The surface of the target that the binder covers is a greasy patch with charged edges. Loops supply Leu10, Phe11, Ile16, Pro17, Leu43 and Leu44, with the polar or charged Arg9, Ser12 and Asn13 among them. Neighbouring strands add Ile33 and Trp42, along with Thr6, Glu8, Lys20, Asn22, Ser31, His35, Arg39 and Glu41. The target is a YheE family protein from Bacillaceae, and the binder is a nanobody, a single antibody domain that makes contact mainly through three loops, CDR1 to CDR3. Structures and outcomes here are all computed: they are a prediction model's reasonable guesses, and none has been measured.

Target sequence: MISHFTYERLFSNSEIPGWKINFFYKQRPYSGIYHSNGRIEWLLEAPDLENAANIESYIHELMLYHVYE

Starting nanobody: EVQLVESGGGLVQPGGSLRLSCAASGRTFSFVLMGWFRQAPGQEREFVALIIRGGSWTDYSDSAKGRFTISRDNAKNTVYLQMNSLKPEDTGVYFCAAMELFPTDGDYWGQGTQVTVSS

A model of the two together, with the target as the first chain:
Amino acid sequence: MISHFTYERLFSNSEIPGWKINFFYKQRPYSGIYHSNGRIEWLLEAPDLENAANIESYIHELMLYHVYE
Amino acid sequence: EVQLVESGGGLVQPGGSLRLSCAASGRTFSFVLMGWFRQAPGQEREFVALIIRGGSWTDYSDSAKGRFTISRDNAKNTVYLQMNSLKPEDTGVYFCAAMELFPTDGDYWGQGTQVTVSS
């Protein structure tokens, strides 16, 4: 389960495309850059392969809901 | 304590080149993005270039593309901005900035280095 999801503009600058996202999964912190095309560049370890597709899909839904409605 | 110190600014003729450096010190392990911004008198600070900690992703403003290159030297904790084909419109104070991994007290900024492009 993903918890404590946050998102913010890069350098608080709306002209730079993309968002810095942060969350917890299985009590581990994750951080990444969510690009406008939906790609995620992980800034720490990427989620394990076992769960990566599900996590990325859920993050995409969260970003669509919060940012791109 | 975290510090970002810019250097390499100066006076240069149009068409010239400069290489800016930003030396990072302190708790730099938490920095995930570093970048360059600039501000001309009477104008808002504008984005120039950014680089991810690993160096594999960079981005540039439209005005910087093709003329400026951001790069990183991990051994020196230093980020560079190579500026070529300089124009008078590039005149301004250039700031180094760093964004932390986790949400904290905002971003870190250097004090800036003056770049003047004039005949």
């Amino acid at each position: 389960m993903i918890s404590h999801f946050t998102y913010e503009r890069l350098f608080s600058n709306s002209e730079i495309p993309g968002w810095k996202i942060n969350f917890f999964y299985k009590q581990r912190p994750y951080s990444g850059i969510y690009h406008s095309n939906g790609r995620i560049e992980w800034l720490l370890e990427a989620p394990d392969l076992e769960n990566a597709a599900n996590i990325e899909s859920y993050i995409h839904e969260l970003m669509l809901y919060h940012v791109y409605e | 304590e975290v510090q970002l110190v810019e250097s390499g600014g100066g006076l240069v003729q149009p068409g010239g080149s400069l290489r800016l450096s930003c030396a990072a010190s302190g708790r730099t392990f938490s920095f995930v993005l570093m970048g360059w911004f600039r501000q001309a008198p009477g104008q808002e600070r504008e984005f120039v270039a950014l680089i991810i900690r690993g160096g594999s992703w960079t981005d540039y403003s439209d005005s910087a593309k093709g003329r400026f290159t951001i790069s990183r030297d991990n051994a020196k904790n230093t980020v560079y901005l190579q500026m070529n084909s300089l124009k008078p419109e590039d005149t301004g104070v250039y700031f180094c900035a760093a964004m932390e991994l986790f949400p904290t007290d905002g971003d870190y900024w250097g004090q800036g280095t003056q770049v003047t492009v004039s005949s």

Residues are numbered sequentially along each chain, not by an antibody scheme. In the starting model, binder Trp57 in CDR2 lies against target Ile33, His35 and Glu41. CDR1 residue Leu33 and CDR3 residues Ala97, Met99 and Asp107 gather around target Phe11, while the backbones of Glu100 and Leu101 hydrogen-bond to target Lys20. Each round tries one or two substitutions on the incumbent, the best design so far.

The first round makes the substitution p.Asp107Glu, late in CDR3. It ranks worse, and the starting design remains the incumbent. Asp107 rests against target Phe11; the model cannot place Glu107 with confidence. The charge is unchanged, so the extra length and flexibility of glutamate may be what costs it.

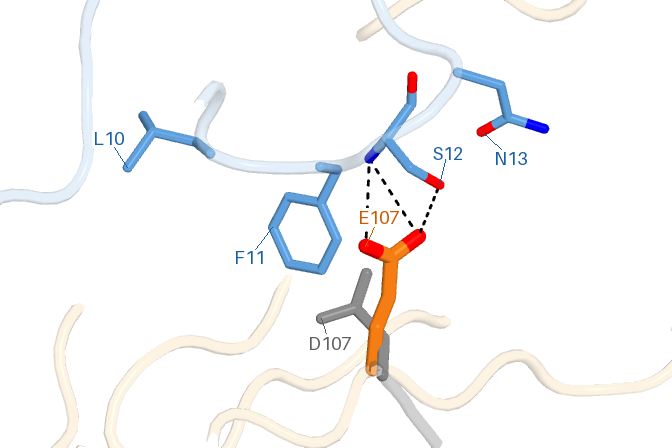
Close-up of p.Asp107Glu near target Leu10, Phe11, Ser12 and Asn13, with the old side chain gray, the new one orange and the target's residues blue. Each close-up shows one of several predicted models, with close polar atoms joined by dashes; a bond that most other predictions lack is treated as absent in the text.

The next round stays at this position with p.Asp107Ile. Computed binding goes down by a wide margin, and the incumbent stands. The aspartate's contact with target Phe11 gives way to a side chain with no reliable placement. Isoleucine is greasy and uncharged, and a hydrophobic neighbour such as Phe11 is evidently not enough to make it welcome here.

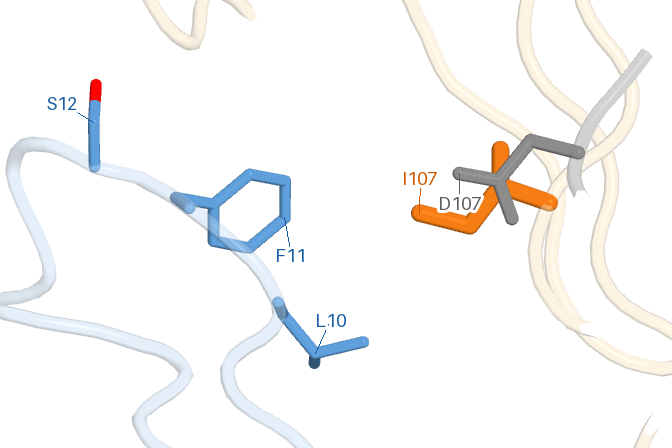
Close-up of p.Asp107Ile, with target Leu10, Phe11 and Ser12.

Attention moves to CDR1 with p.Leu33Ile. This design is superior by the score and becomes the incumbent. Leu33 touches target Leu10 and Phe11; Ile33 keeps Phe11 and exchanges Leu10 for the target's own Ile33. Elsewhere, binder Ser56 gains a hydrogen bond to target Glu41, while Phe37 loses Ile16 and Met99 loses Lys20. The branched side chain probably suits this greasy spot better.

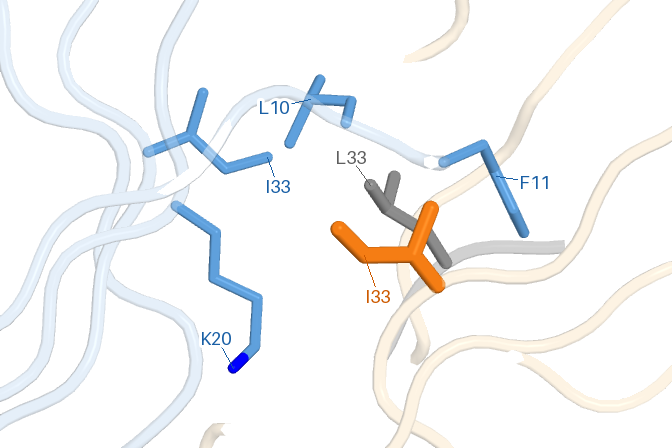
Close-up of p.Leu33Ile, with target Leu10, Phe11, Lys20 and Ile33.

In CDR2, the following round tries p.Trp57Glu. It is much less likely to bind, by the model, and is dropped. In the incumbent, Trp57 lies across target Leu10, Ile33, His35 and Glu41, whereas Glu57 has no dependable position. A likely reason is that a broad aromatic surface is lost and a negative charge arrives beside target Glu41, which is also negative.

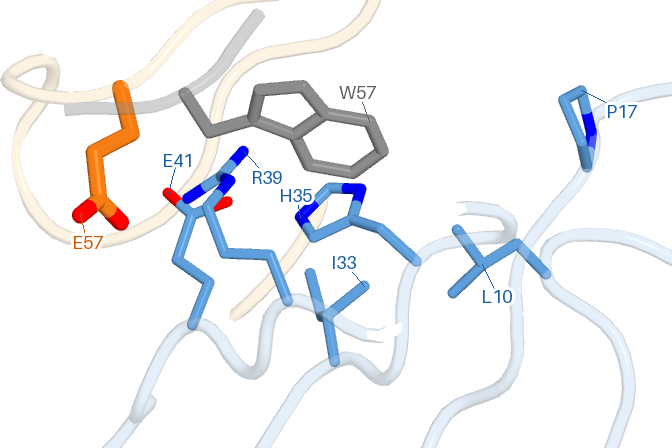
Close-up of p.Trp57Glu, with target Leu10, Pro17, Ile33, His35, Arg39 and Glu41.

Two substitutions come together next: p.Arg53Ile in CDR2 and p.Leu101Val in CDR3. The pair ranks far worse, so neither is kept. Arg53 only skims target Leu43 and Leu44, and Ile53 has no stable contact. Val101 retains both the backbone hydrogen bond to target Lys20 and the contact with Leu44. Ser56 loses its hydrogen bond to Glu41, and Trp57 its contact with Leu10. These changes look small beside so large a drop, and the round cannot say which substitution is responsible.

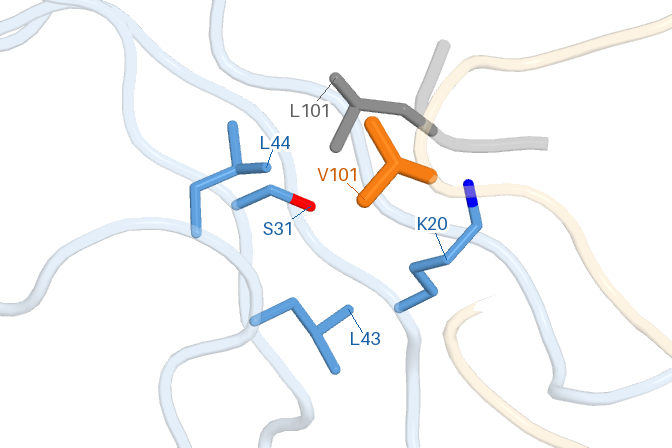
Close-up of p.Leu101Val, with target Lys20, Ser31, Leu43 and Leu44.

Position 57 returns with p.Trp57Tyr. Computed binding goes up, and the new design becomes the incumbent. Tyr57 still lies against target Ile33, His35 and Glu41, though it gives up Leu10. Binder Phe37 regains Ile16 and Met99 regains Lys20, while Leu50 loses Ile16 and Ser56 its hydrogen bond to Glu41. Tyrosine keeps an aromatic face and adds a hydroxyl, a plausible match for a site that is part greasy, part polar.

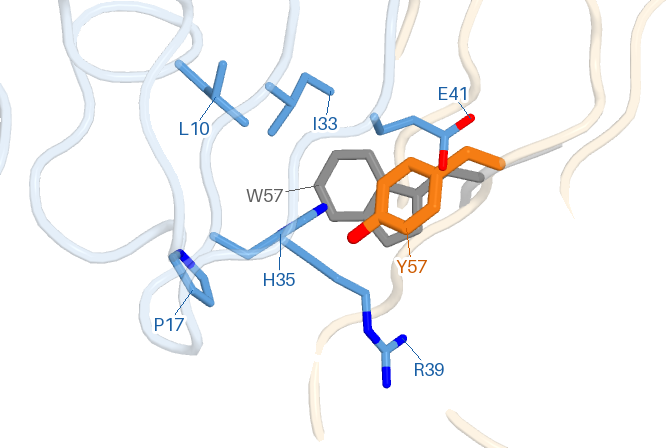
Close-up of p.Trp57Tyr, with target Leu10, Pro17, Ile33, His35, Arg39 and Glu41.

Now p.Ile52Thr in CDR2 is paired with p.Asp107Gly in CDR3. By the score the double variant is heavily inferior, and the incumbent is unchanged. Ile52 had rested on target Glu41 and Leu43, and Asp107 on Phe11; neither replacement is confidently placed. Both are smaller, so lost contact surface may contribute, but the two effects cannot be separated.

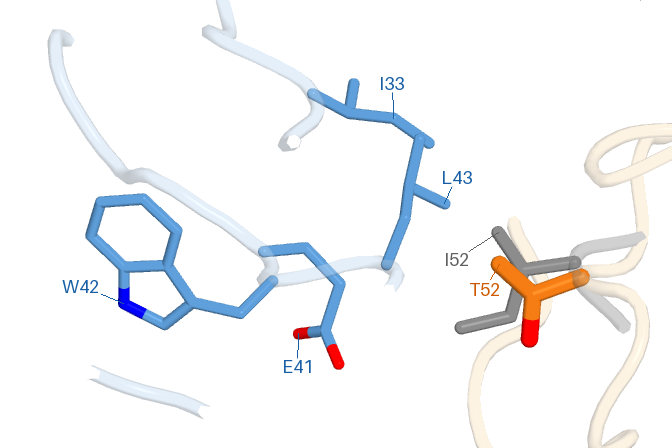
Close-up of p.Ile52Thr, with target Ile33, Glu41, Trp42 and Leu43.

A larger residue goes into the same CDR2 position in p.Ile52Phe, alongside p.Ala98Ile in CDR3. The result ranks far worse and is set aside. Ile52's contacts with target Glu41 and Leu43 have no trustworthy replacement, and Ile98 is equally unsettled where Ala98 had just grazed Phe11. Both side chains grow, so crowding is possible, from either or both.

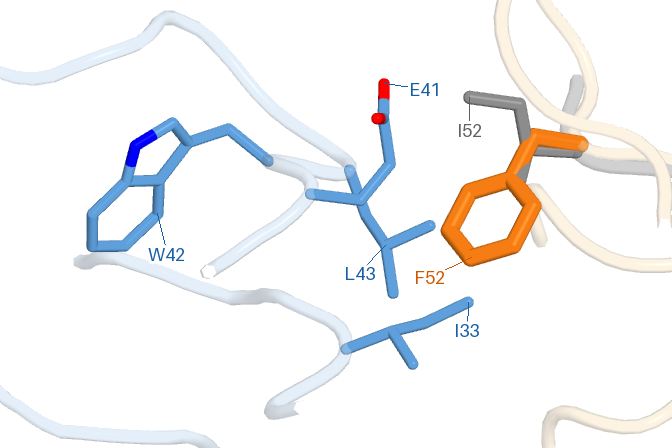
Close-up of p.Ile52Phe laid onto the earlier design's pose, with target Ile33, Glu41, Trp42 and Leu43.

The next pair is p.Gly35Phe in CDR1 and p.Ala97Gly in CDR3. It is far less likely to bind, by the model, and the incumbent holds. Phe35 does land on target Phe11, which Gly35 hardly reached, and binder Phe47 and Leu50 join it there. Yet Gly97, Ile33 and Asp107 all lose that same residue. One inference is that the bulky newcomer displaces contacts that were already working, though the loss of Ala97's methyl group may matter too.

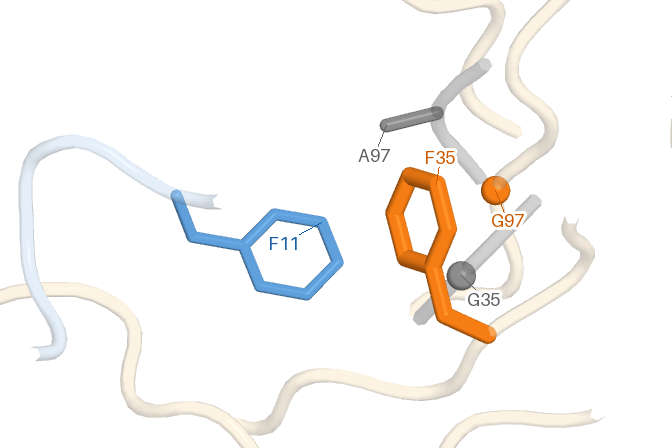
Close-up of p.Gly35Phe and p.Ala97Gly, with target Phe11.

The substitution p.Asp107Glu is then repeated, this time on the improved background. Again it ranks worse, and Asp107 stays. Here Glu107 does keep the contact with target Phe11, but Leu101 loses its backbone hydrogen bond to Lys20, and binder Asp105 comes close to target Glu8, which carries the same charge. That lost bond and the repulsion could together account for the drop.

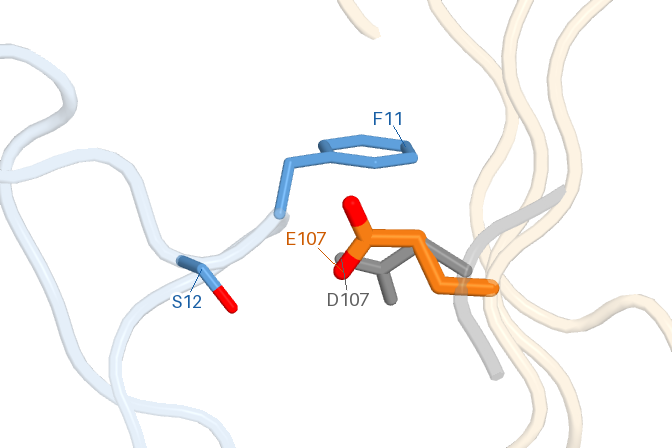
Close-up of p.Asp107Glu in the later design, with target Phe11 and Ser12.

Another CDR3 pair follows: p.Ala97Tyr and p.Pro103Lys. Computed binding falls steeply, and the incumbent stays. Ala97 had touched target Phe11, and Pro103 had sat loosely near Thr6, Glu8, Lys20 and Asn22. The model is sure of neither new side chain. Tyr97 may be too large for its place, and Lys103 brings a positive charge near target Lys20, but the round does not divide the blame.

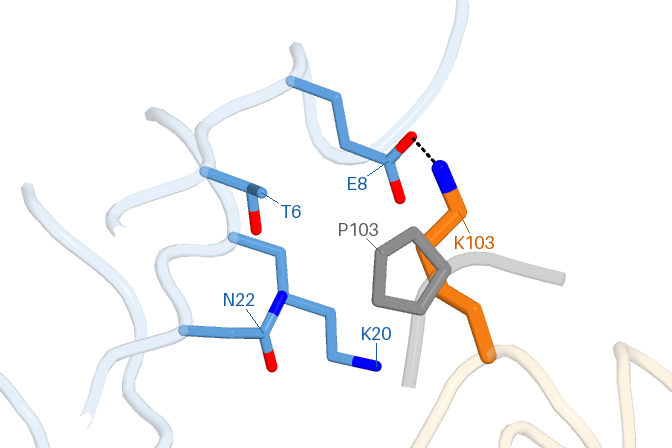
Close-up of p.Pro103Lys, with target Thr6, Glu8, Lys20 and Asn22.

A single substitution, p.Ile52His, now tests CDR2 on its own. The variant is inferior by the score, and by a large margin, so Ile52 remains. Isoleucine's contacts with target Glu41 and Leu43 are replaced by a histidine without a firm position. A polar ring is probably a poorer partner for Leu43 than a compact greasy side chain.

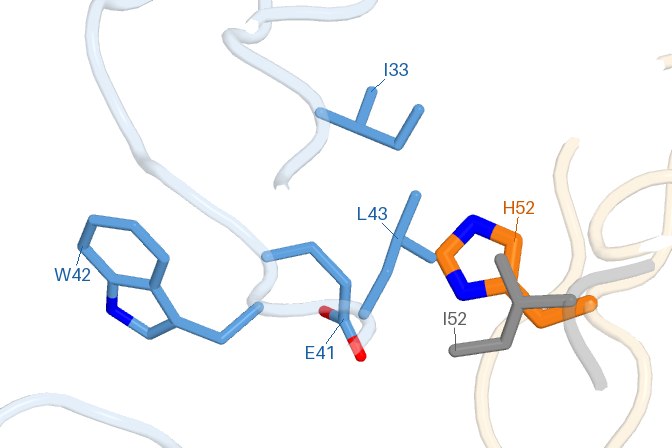
Close-up of p.Ile52His, with target Ile33, Glu41, Trp42 and Leu43.

The next round combines p.Ile33Met in CDR1 with p.Tyr57Trp in CDR2, the latter restoring the original residue. Together they rank far worse and are not carried forward. Ile33 had touched target Phe11, Ile33 and Leu43, and Tyr57 had covered Ile33, His35 and Glu41; both new side chains are poorly defined. Methionine's flexibility may be a handicap, but its share is unknown.

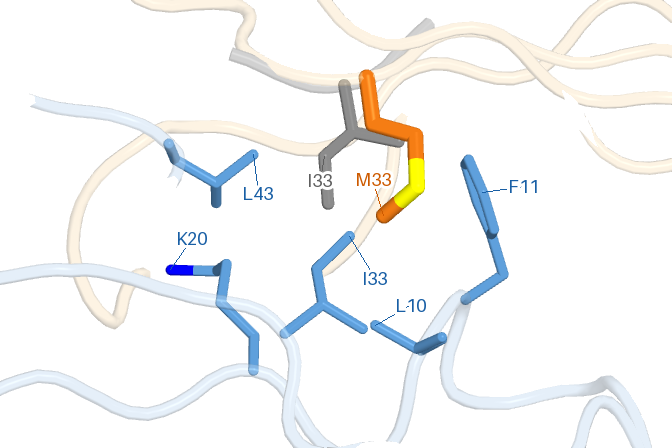
Close-up of p.Ile33Met, with target Leu10, Phe11, Lys20, Ile33 and Leu43.

CDR1 position 33 changes once more, with p.Ile33Gln joined by p.Ser56His in CDR2. Such a design is much less likely to bind, by the model, and the incumbent survives. Gln33 finds no secure place among target Phe11, Ile33 and Leu43, and His56 none near Glu41, which Ser56 had only brushed. Burying a polar amide among greasy residues is a likely cost, though His56 could contribute.

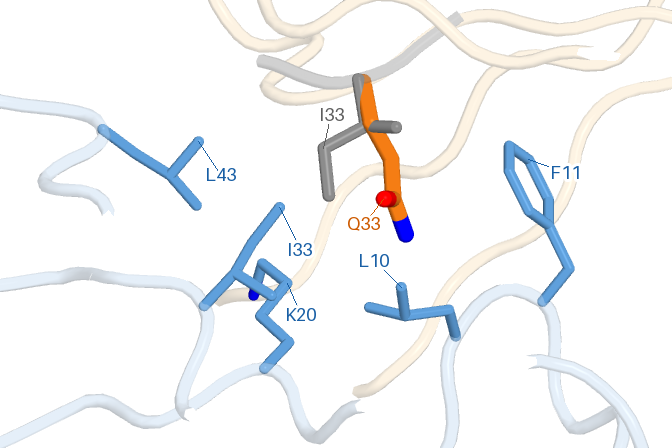
Close-up of p.Ile33Gln laid onto the earlier design's pose, with target Leu10, Phe11, Lys20, Ile33 and Leu43.

In CDR3, p.Met99Gln is tried alone. It ranks about level with the incumbent, which is retained. Met99 touches target Glu8, Leu10, Phe11 and Lys20. Gln99 keeps Leu10 and Phe11, and its side chain hydrogen-bonds to the backbone of Phe11. The new bond may roughly repay the lost contacts.

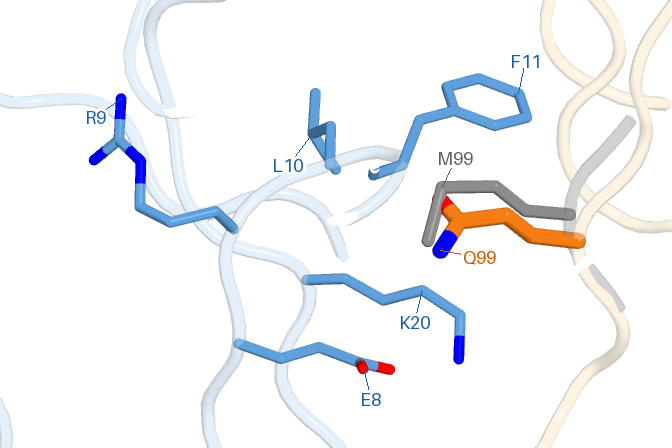
Close-up of p.Met99Gln, with target Glu8, Arg9, Leu10, Phe11 and Lys20.

Two neighbours in CDR3 change next: p.Leu101Ala and p.Phe102Tyr. The pair ranks better and becomes the incumbent. Ala101 still touches target Leu44, and its backbone now hydrogen-bonds to Asn22 and Ser31 as well as Lys20. Tyr102 rests on Pro29 and Leu44, where Phe102 had merely approached Lys20 and Asn22. The smaller alanine may let the backbone sit closer to the strands, but the gain belongs to the pair.

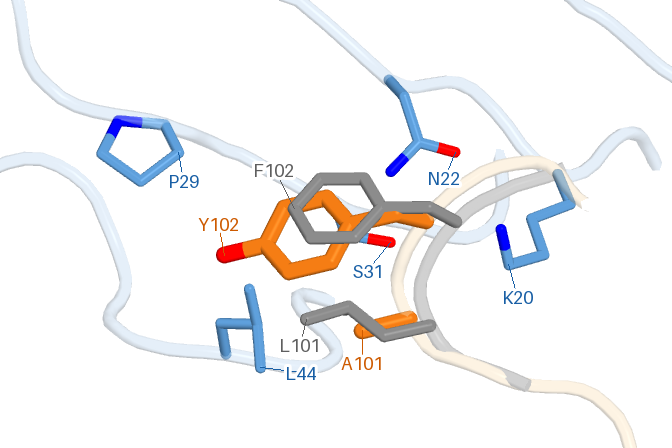
Close-up of p.Leu101Ala and p.Phe102Tyr, with target Lys20, Asn22, Pro29, Ser31 and Leu44.

The following round takes p.Phe31Val in CDR1 and p.Gly54Ser in CDR2. Computed binding goes up, and both substitutions are carried forward. None of the four residues, old or new, has a steady contact with the target, so the contacts do not explain the gain.

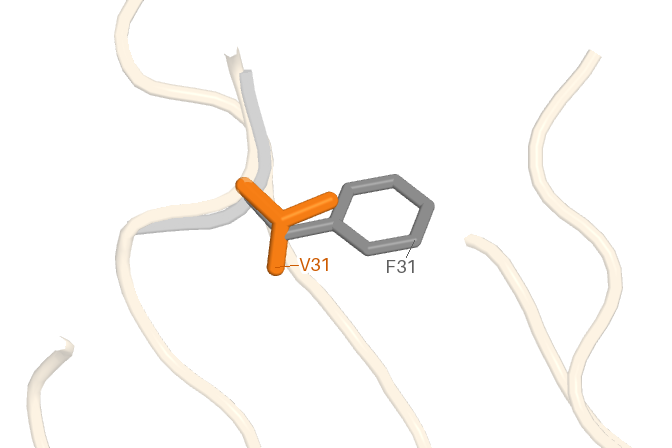
Close-up of p.Phe31Val, with no target residue close enough to be drawn.

Two aromatic residues are then altered, by p.Tyr57Gln in CDR2 and p.Tyr102Phe in CDR3. The design is inferior by the score, again by a wide margin, and is rejected. Gln57 hydrogen-bonds to target His35 and touches Glu41, but loses Ile33. Phe102 gains contacts with Asn22, Pro29 and Leu44, where Tyr102 had been only nearby. Loss of the aromatic ring at 57 is a reasonable suspect, though not an isolated one.

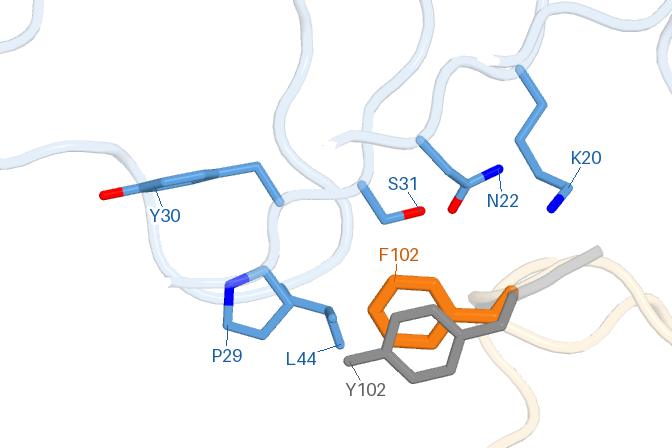
Close-up of p.Tyr102Phe, with target Lys20, Asn22, Pro29, Tyr30, Ser31 and Leu44.

The last round pairs p.Leu50Phe with p.Ile52Leu, both in CDR2. It ranks far worse, and the incumbent stands. On paper the contacts improve: Phe50 reaches target Leu10, Ile16 and Ile33, and Leu52 touches Glu41 as well as Leu43. Tyr57, however, loses Ile33. The added bulk may disturb its neighbours, but the contacts alone do not account for so large a fall.

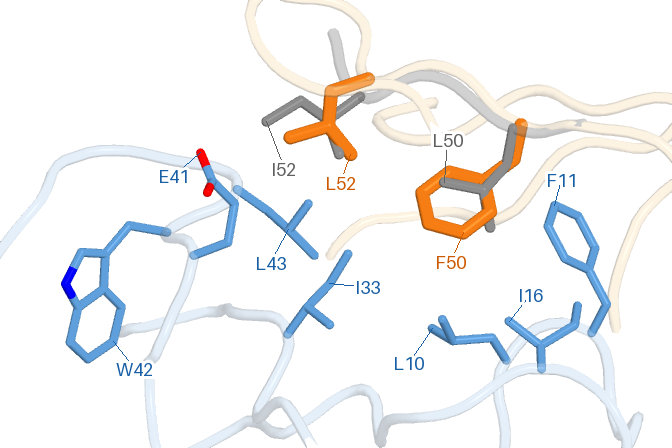
Close-up of p.Leu50Phe and p.Ile52Leu, with target Leu10, Phe11, Ile16, Ile33, Glu41, Trp42 and Leu43.

The overall best is therefore the design carrying p.Phe31Val, p.Leu33Ile, p.Gly54Ser, p.Trp57Tyr, p.Leu101Ala and p.Phe102Tyr. It ranks far better than the starting nanobody, and its predicted interface is confident.

Final nanobody: EVQLVESGGGLVQPGGSLRLSCAASGRTFSVVIMGWFRQAPGQEREFVALIIRSGSYTDYSDSAKGRFTISRDNAKNTVYLQMNSLKPEDTGVYFCAAMEAYPTDGDYWGQGTQVTVSS

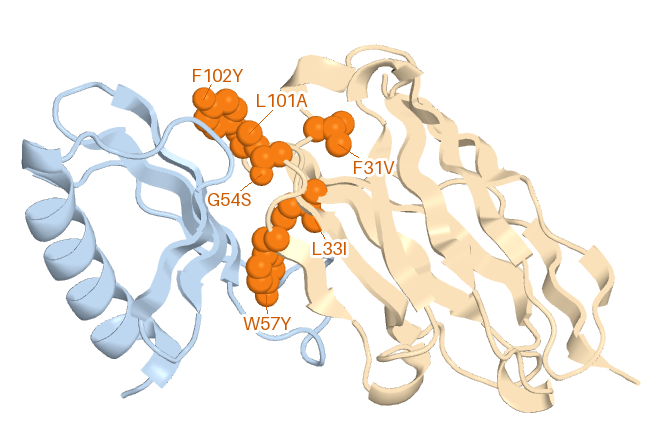
The whole final complex, with the target pale blue, the binder pale orange and the side chains that differ from the start shown as orange spheres.

What this target wants, as far as the predictions show, is a compact greasy core with a few well-chosen polar contacts. Binder positions 33 and 52 favor isoleucine, facing target Phe11, Ile33 and Leu43. Leucine is the poorer choice at 33 and histidine at 52; the other replacements at both positions also fail, but only in company. Position 57 favors an aromatic residue, tyrosine over tryptophan, against Ile33, His35 and Glu41, and a negative charge there is best avoided. Position 107 favors aspartate beside Phe11: glutamate loses twice, isoleucine loses heavily, and glycine fails in a pair. Position 99 tolerates methionine or glutamine. At 101, the backbone bonds to the Lys20 strand deserve protection, and alanine serves well alongside Tyr102, although that pair's gain is shared. Small residues at 35 and 97 look prudent, since the pairs that alter them fail, but neither position is tested alone. Finally, more contacts do not guarantee a better rank, and residues away from the interface, such as 31 and 54, can accompany a gain that contacts leave unexplained.